Interviewer: The target is a type II toxin-antitoxin system RelE/ParE family toxin from Micrococcaceae.

Target sequence: MADQVKRQWRWYSPRNEGQPVAKRELLDLPKHGQGALIAAMKRYSTGSERSGEVKPIEDHLMELRTQVGNDPFRLIFFRDTPVHAIALHVFYKNQKKLPRQNKKIAKDRLKTWRQAHRDDVDTRD

Starting minibinder sequence: QKVELSEEDKKILDEFQDAMENGGSDEEEFELLDKVEDILKRALADDKEKLKSKVVSLLAKEGYYIKDLDNEEIIAIYKMLFAQDRLENQ

The two are predicted to dock like this:
Amino acid sequence: MADQVKRQWRWYSPRNEGQPVAKRELLDLPKHGQGALIAAMKRYSTGSERSGEVKPIEDHLMELRTQVGNDPFRLIFFRDTPVHAIALHVFYKNQKKLPRQNKKIAKDRLKTWRQAHRDDVDTRD
Amino acid sequence: QKVELSEEDKKILDEFQDAMENGGSDEEEFELLDKVEDILKRALADDKEKLKSKVVSLLAKEGYYIKDLDNEEIIAIYKMLFAQDRLENQ
């Protein structure tokens, strides 16, 4: 029996309270970017991602890559467990922001997320 | 043209808008996204060109001029626009 892929998305937030920061970044996108990335997230959650839609960018960071017309939208994430994917940073890829700035944001958020969840290791479940 | 929605469908759309604006568990939010997609697929099964025209028009109102959208993109974009459009029609 082939295993059915089932992943669950979580939004990065520095405090685990209020509207998560990564979700706010998605909601600040134009609506077609919001729709494109939400669709890509759903496809990833079921293992039905399109060719080229998911790309590793570093050892543990991955990127959802979508394009609507000439507008590229990106979401950087990592897999915390075989089940959980953590959306770290969402952005509209334009030419005014250097690509390394978005990667740095995601790397810093990964650190913050891991530190917050390291403190919870004895209370997990 | 407005498609007839059941009272249950309307409740799901309201819950989706509230979750996107005010938060909730991430799992609940993504479950609602699946339900909204199913509602839109049912509501628009026979009128995809009208749906495409509405999506293009709403995006143009926001300054985005996009003409080459596939069906999956149209549905995904429309579900993000639908809650706002519904509120403005109350």
């Amino acid at each position: 029996m082939a295993d059915q892929v089932k992943r669950q998305w979580r939004w990065y937030s520095p405090r685990n309270e209020g509207q998560p920061v990564a979700k706010r970044e998605l909601l600040d996108l134009p609506k077609h970017g919001q729709g494109a990335l939400i669709a890509a997230m759903k496809r990833y959650s079921t293992g039905s991602e399109r060719s080229g839609e998911v790309k590793p960018i570093e050892d543990h960071l991955m990127e959802l890559r979508t394009q609507v017309g000439n507008d590229p939208f990106r979401l950087i994430f990592f897999r915390d467990t075989p089940v959980h994917a953590i959306a770290l940073h969402v952005f509209y890829k334009n030419q005014k922001k250097l690509p390394r700035q978005n990667k740095k944001i995601a790397k810093d958020r990964l650190k913050t997320w891991r530190q917050a969840h390291r403190d919870d290791v004895d209370t997990r479940d | 043209q407005k498609v007839e929605l059941s009272e249950e469908d309307k409740k799901i759309l309201d819950e989706f808008q509230d979750a996107m604006e005010n938060g909730g568990s991430d799992e609940e939010e993504f479950e609602l996204l699946d339900k909204v997609e199913d509602i839109l697929k049912r509501a628009l099964a026979d009128d995809k060109e009208k749906l495409k025209s509405k999506v293009v028009s709403l995006l143009a109102k926001e300054g985005y001029y996009i003409k080459d959208l596939d069906n999956e993109e149209i549905i995904a974009i429309y579900k993000m626009l639908f809650a706002q459009d519904r509120l403005e029609n109350q």

All structures and effects here come from comparing computed predictions, not from measurements.

The first trial changes the binder by G to Q at position 23, L to M at position 59, E to H at position 62 and A to Q at position 76. What happens?

Designer: The set is predicted to destabilize the complex. In the parent, meaning the best design so far, binder L59 rests against target H32 and binder A76 against target G35, while the other two residues only graze the target. The variant has no reliable placement. Glutamine may be too bulky where the binder's fourth helix passes target G35, but the mutations cannot be judged separately.

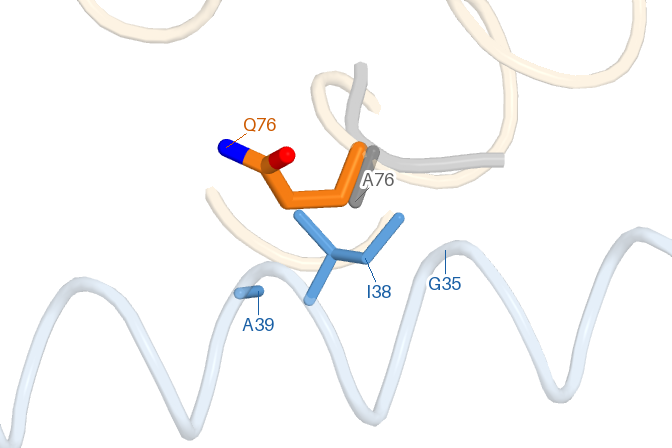
A to Q at binder position 76, with the old side chain in gray, the new one in orange and target G35, I38 and A39 in blue. In every panel, a dashed line is a polar contact in that particular model; some don't hold up in repeat predictions, and the text doesn't count them.

Interviewer: What about A to S at position 19, F to I at position 30, E to D at position 37 and L to F at position 59?

Designer: The predicted effect is negative. In the parent, binder F30 nestles against target W9, W11 and M41, binder E37 forms a salt bridge with target K42, and binder A19 makes a backbone hydrogen bond to target K23. The variant's position is uncertain. Losing the aromatic ring at 30 or shortening the acid at 37 could matter, as could enlarging 59.

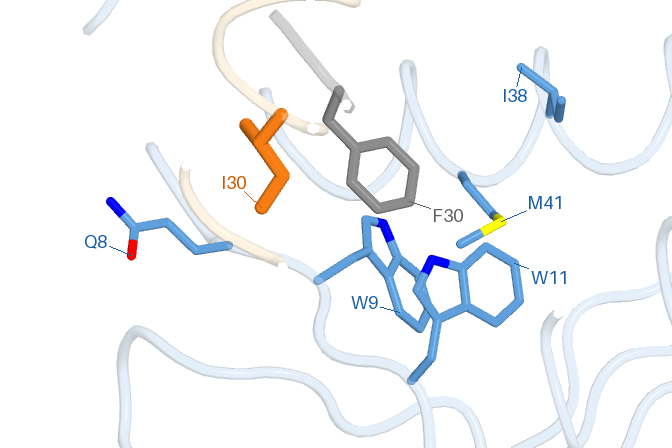
F to I at binder position 30, shown with target W9, W11, I38 and M41.

Interviewer: And L to V at position 59 on its own?

Designer: That is predicted to destabilize the complex, and no dependable arrangement emerges. Leucine reaches from the binder's third helix to target H32. Valine is also hydrophobic, but it is shorter and less suited to a helix, so it may not maintain that packing.

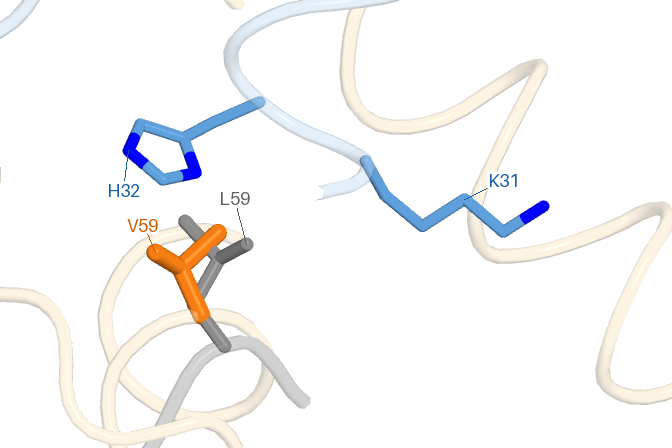
L to V at binder position 59, beside target K31 and H32.

Interviewer: How does I to G at position 77 fare?

Designer: Its predicted effect is negative. Binder I77, in the fourth helix, also leans on target H32. Glycine removes the side chain entirely, and the binder can no longer be placed with confidence. Lost packing around the histidine is a plausible cause.

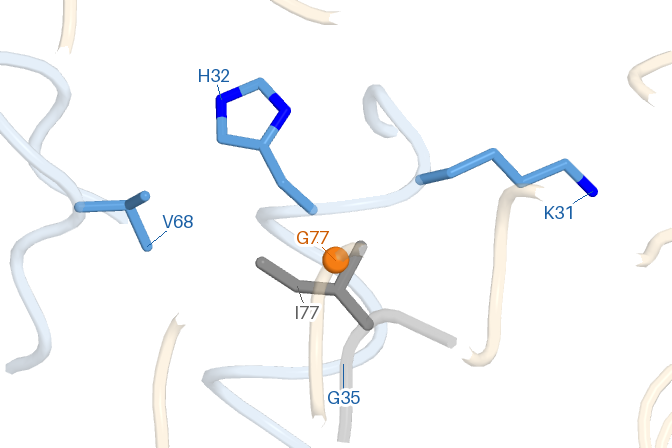
I to G at binder position 77, with target K31, H32, G35 and V68.

Interviewer: What does I to V at position 66 do?

Designer: It is predicted to destabilize the complex. Binder I66 lies in a loop and touches target H32 and V68. Valine is just one carbon smaller, yet the docking becomes uncertain, which suggests that the parent's fit depends on isoleucine's full reach.

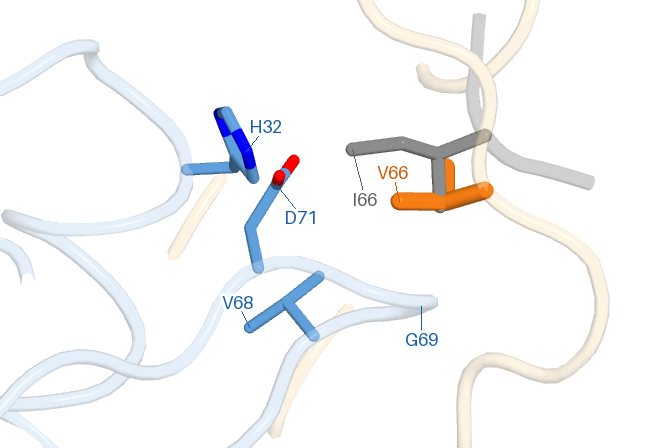
I to V at binder position 66, among target H32, V68, G69 and D71.

Interviewer: Next is D to S at position 70. What is the result?

Designer: The predicted effect is negative. This binder loop aspartate forms a salt bridge with target R50. Serine can make hydrogen bonds but has no charge to pair with the arginine, which may be why the variant finds no clear seat on the target.

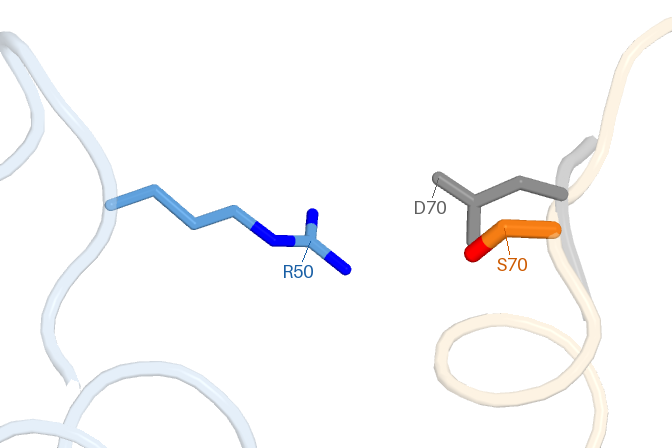
D to S at binder position 70, shown with target R50.

Interviewer: What follows from Y to D at position 64?

Designer: This mutation is predicted to destabilize the complex. Binder Y64 extends from a loop to lie against target P30 and H32, and aromatic rings generally pack well on both proline and histidine. A small, charged aspartate probably cannot supply that surface, although its own contacts are too uncertain to describe.

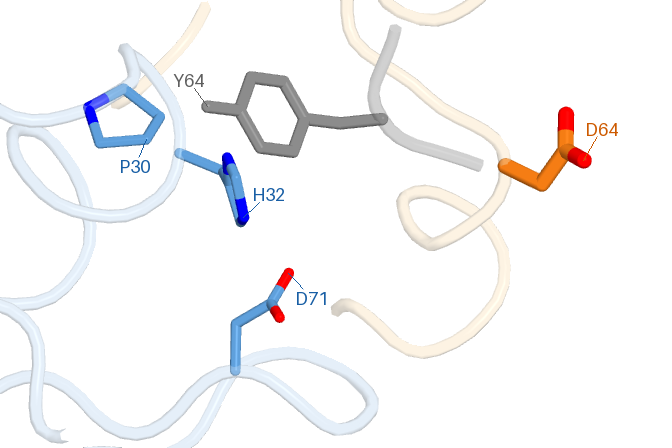
Y to D at binder position 64, overlaid on the parent's pose, with target P30, H32 and D71.

Interviewer: How about L to E at position 59?

Designer: The predicted effect is negative, with no trustworthy placement for the binder. An acid might seem suited to the nearby target K31 and H32, but leucine's contribution in the parent is packing on the histidine. Any charge attraction apparently fails to make up for replacing it.

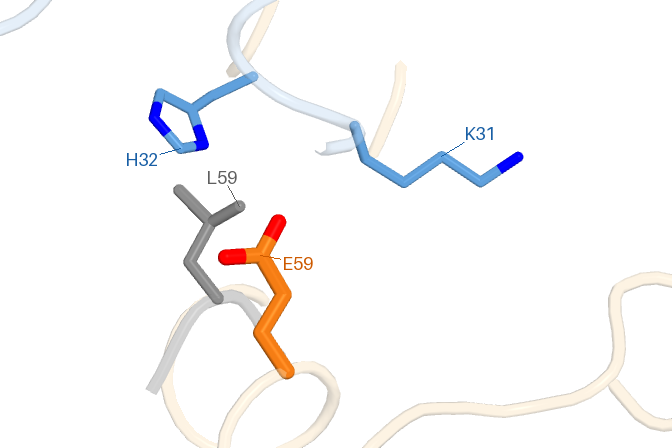
L to E at binder position 59, near target K31 and H32.

Interviewer: And D to Y at position 26?

Designer: It is predicted to destabilize the complex. Binder D26, in the loop before the second helix, touches target R10 and W11 and hydrogen bonds to the backbone of that tryptophan. The variant's interface is unresolved. A large ring may be hard to accommodate so close to the target's backbone.

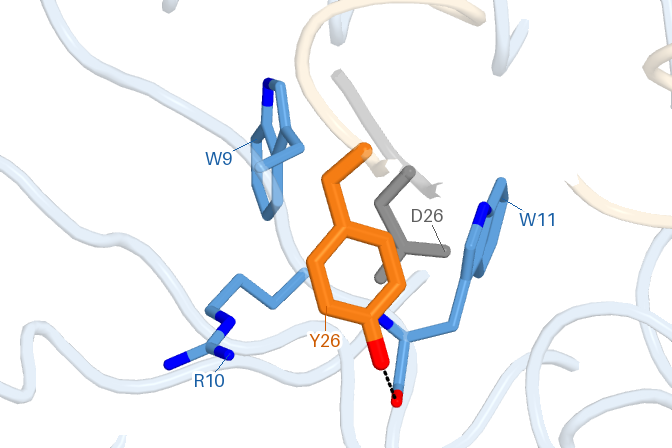
D to Y at binder position 26, with target W9, R10 and W11.

Interviewer: What happens with E to K at position 28?

Designer: The predicted effect is positive, and this variant becomes the parent. Position 28 is in the binder's second helix, and neither residue makes a lasting contact with the target. Elsewhere, binder A76 gains packing against target A39. Reversing a charge in an acidic stretch might ease repulsion within the binder, but the contacts do not establish a cause.

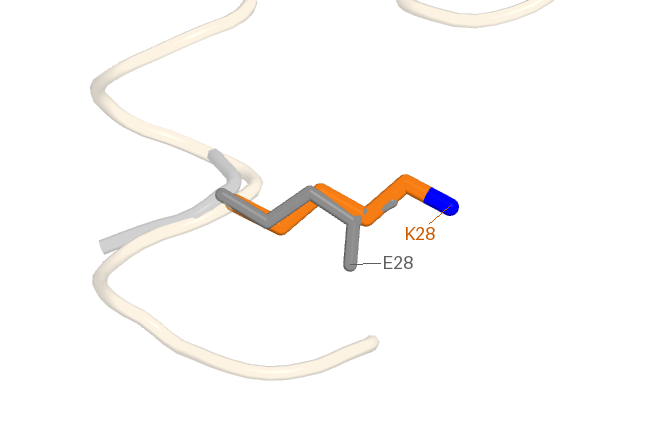
E to K at binder position 28, with no target residue close enough to be drawn.

Interviewer: With K28 carried forward, what comes of F to Q at position 30, L to V at position 69, A to R at position 76 and D to G at position 85?

Designer: Together they are predicted to destabilize the complex greatly, leaving no credible docking. In the parent, binder L69 only brushes target V68, and binder D85 has no regular partner. Suspicion therefore falls on the polar glutamine facing target W9, W11 and M41, and the long arginine facing target G35 and A39, though neither is tested alone.

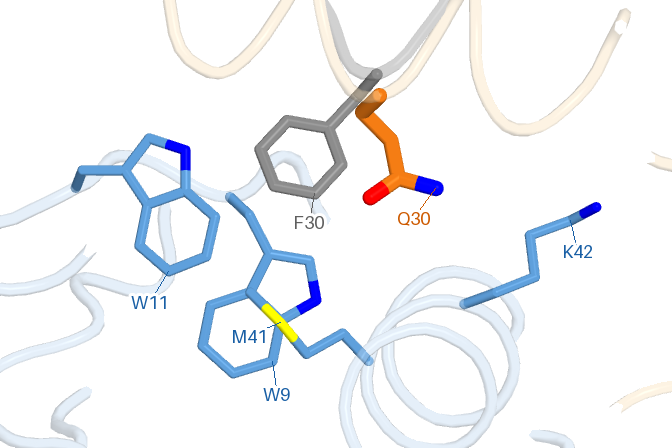
F to Q at binder position 30, overlaid on the parent's pose, with target W9, W11, M41 and K42.

Interviewer: What about I to L at position 77?

Designer: The predicted effect is strongly negative. Isoleucine sits against target H32, whereas with leucine the binder's location is in doubt. The two have the same size and similar hydrophobicity but branch differently. Taken with the glycine result, this suggests that the site is sensitive to side chain shape.

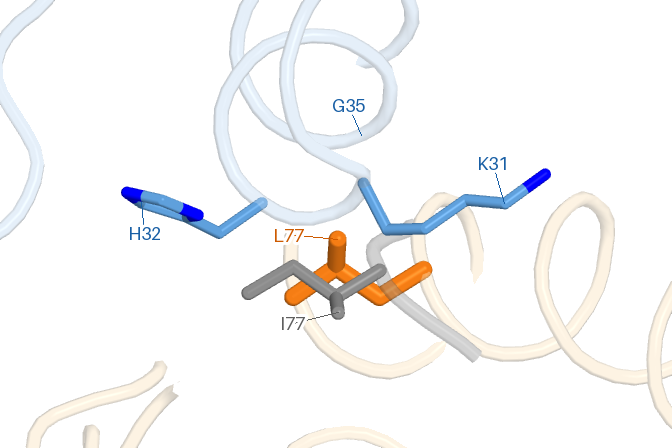
I to L at binder position 77, beside target K31, H32 and G35.

Interviewer: A trial combines A to E at position 19, F to Y at position 30, D to H at position 34 and I to Y at position 66. How does it compare?

Designer: It is predicted to destabilize the complex severely, and its contacts cannot be read reliably. It removes the acid that pairs binder D34 with target K42, adds a hydroxyl by the target's tryptophans, and puts a large ring where binder I66 meets target H32 and V68. Any of these, or the new charge at 19, could contribute.

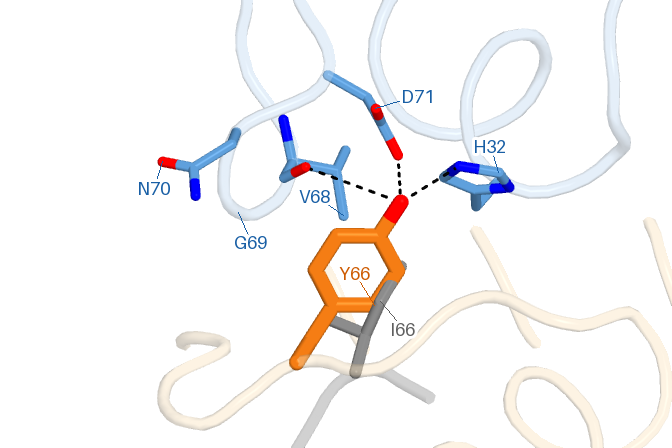
I to Y at binder position 66, with target H32, V68, G69, N70 and D71.

Interviewer: And L to R at position 59?

Designer: Here the predicted effect is negative and large. Leucine's contact with target H32 gives way to an ill-defined interface. Arginine is long and positively charged, so it may crowd the histidine or repel the neighboring target K31.

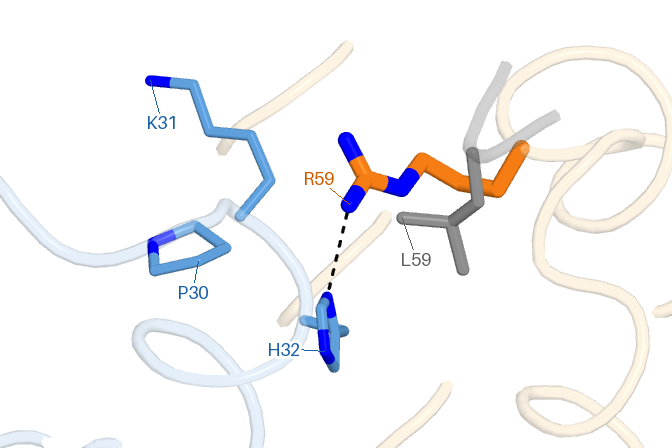
L to R at binder position 59, near target P30, K31 and H32.

Interviewer: What is the outcome of D to S at position 26, F to W at position 30, L to Q at position 59 and Q to W at position 84?

Designer: The predicted effect is about neutral, so the parent stays. The binder shifts, and its W30 keeps the contacts with target W9, W11 and M41 while adding I38. Binder W84 lies against target V68, where the glutamine only skimmed target K31. Binder M20 also reaches target I38, binder G24 gains a backbone hydrogen bond to target K23, and binder E27 forms a salt bridge with target R10.

In exchange, binder S26 loses the aspartate's contacts, and binder Q59 leaves target H32 to graze V68 and G69. Binder E29, Y64 and I66 lose packing on target K23, P30 and H32, respectively. Gains and losses seem to cancel, so binder D26 and L59 are replaceable in this altered arrangement.

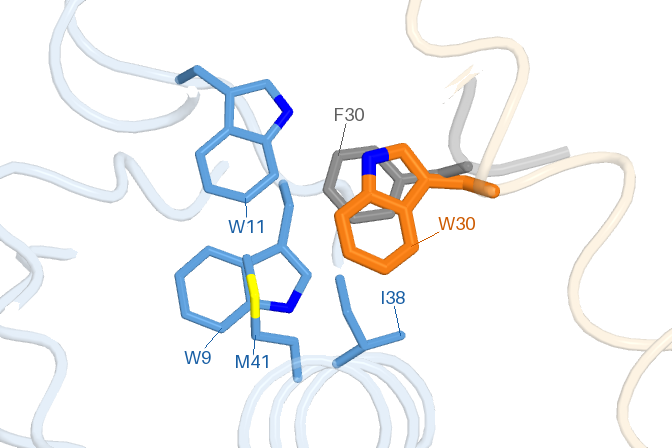
F to W at binder position 30, among target W9, W11, I38 and M41.

Interviewer: How does I to N at position 66 turn out?

Designer: It is predicted to destabilize the complex sharply. Asparagine puts a polar amide where isoleucine offers a hydrocarbon surface to target H32 and V68, and no convincing pose results. Alongside the valine trial, this suggests that both reach and hydrophobicity count here.

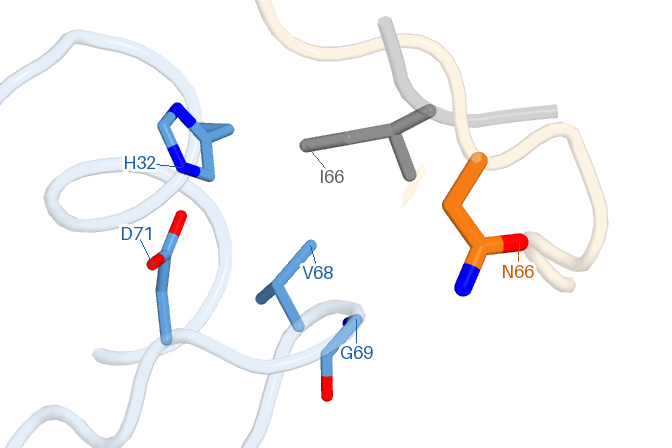
I to N at binder position 66, with target H32, V68, G69 and D71.

Interviewer: What about A to G at position 76?

Designer: The predicted effect is strongly positive, making this the new parent. Alanine presses against target G35 and A39, while glycine only just meets G35. Binder I77 gains packing on target K31, and binder Q84 hydrogen bonds to the same lysine. Binder A19 loses its backbone hydrogen bond to target K23, and binder L33 its contact with target I38. Glycine usually costs helix stability, but removing a methyl group here may let the fourth helix settle better against the target.

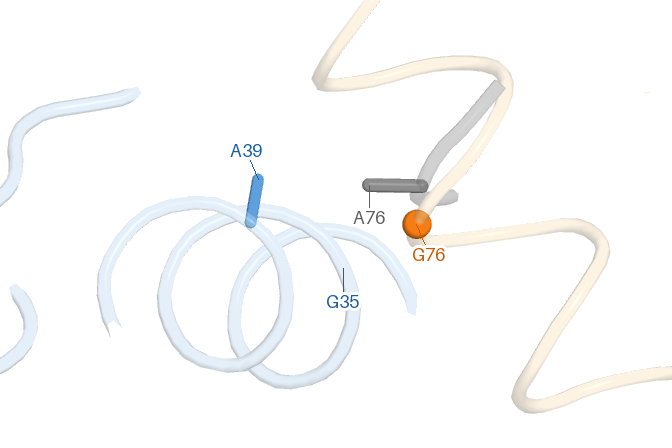
A to G at binder position 76, opposite target G35 and A39.

Interviewer: On the parent with K28 and G76, what comes of D to E at position 14, E to P at position 27, E to I at position 29 and E to Q at position 62?

Designer: The combination is predicted to stabilize the complex, and it is kept. Binder position 29 trades a salt bridge with target K23 for light contact with target W11 and I38. Positions 27 and 62 give up faint contacts, and 14 has no consistent partner before or after.

The binder shifts, moving its M20 packing from target K23 to I38. Binder A19 and E21 gain backbone hydrogen bonds to target K23 and Q19, respectively, while binder D26 loses its packing on target R10 and its bond to the target W11 backbone. Proline may suit the start of the second helix, and isoleucine the hydrophobic surface nearby, but no single mutation can take the credit.

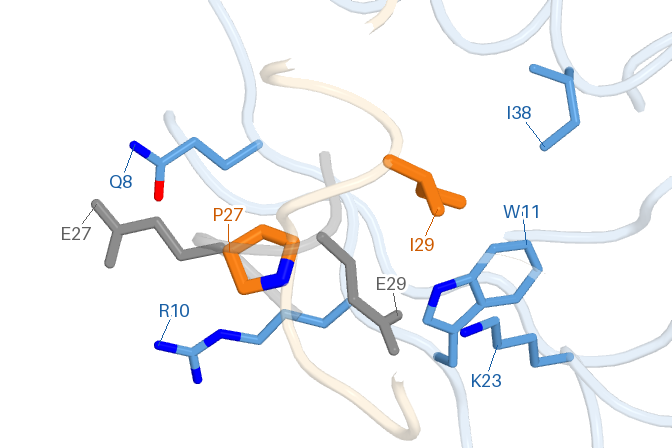
E to I at binder position 29 and E to P at position 27, with target Q8, R10, W11, K23 and I38.

Interviewer: Which design is best overall?

Designer: That one, with a predicted complex far more favorable than the starting one. It carries E14, P27, K28, I29, Q62 and G76, and its interface is modelled with confidence.

Final sequence: QKVELSEEDKKILEEFQDAMENGGSDPKIFELLDKVEDILKRALADDKEKLKSKVVSLLAKQGYYIKDLDNEEIIGIYKMLFAQDRLENQ

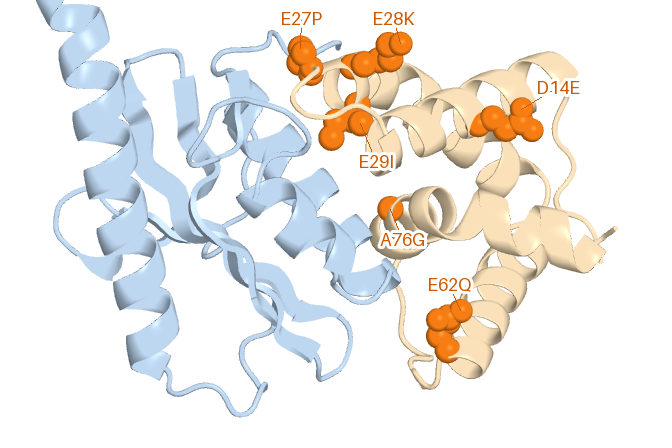
The whole final complex, with the target in pale blue, the binder in pale orange and side chains that differ from the start as orange spheres.

Interviewer: So what does this target want from a binder?

Designer: The predictions favor closely fitted hydrophobic packing around target H32, supplied by binder L59, Y64, I66 and I77, with binder M80 and L81 against target K31. They favor glycine at binder position 76, opposite target G35. A second patch, target W9, W11 and M41, appears to suit an aromatic ring at binder position 30: phenylalanine, or perhaps tryptophan, which is seen only alongside other mutations. Binder M20 and L33 cover the adjacent target I38.

Around these patches, the predictions favor acids facing the target's basic residues, with binder D34 paired to target K42 and binder E72 to target R50, and they support keeping binder D70. The end of the binder's first helix and the following loop add backbone hydrogen bonds to target Q19 and K23.

They argue against isolated substitutions around target H32, even conservative ones that merely shorten or rebranch a side chain. More tentatively, since the evidence comes from combined mutations, they also disfavor bulky residues at binder position 76 and loss of the ring at position 30.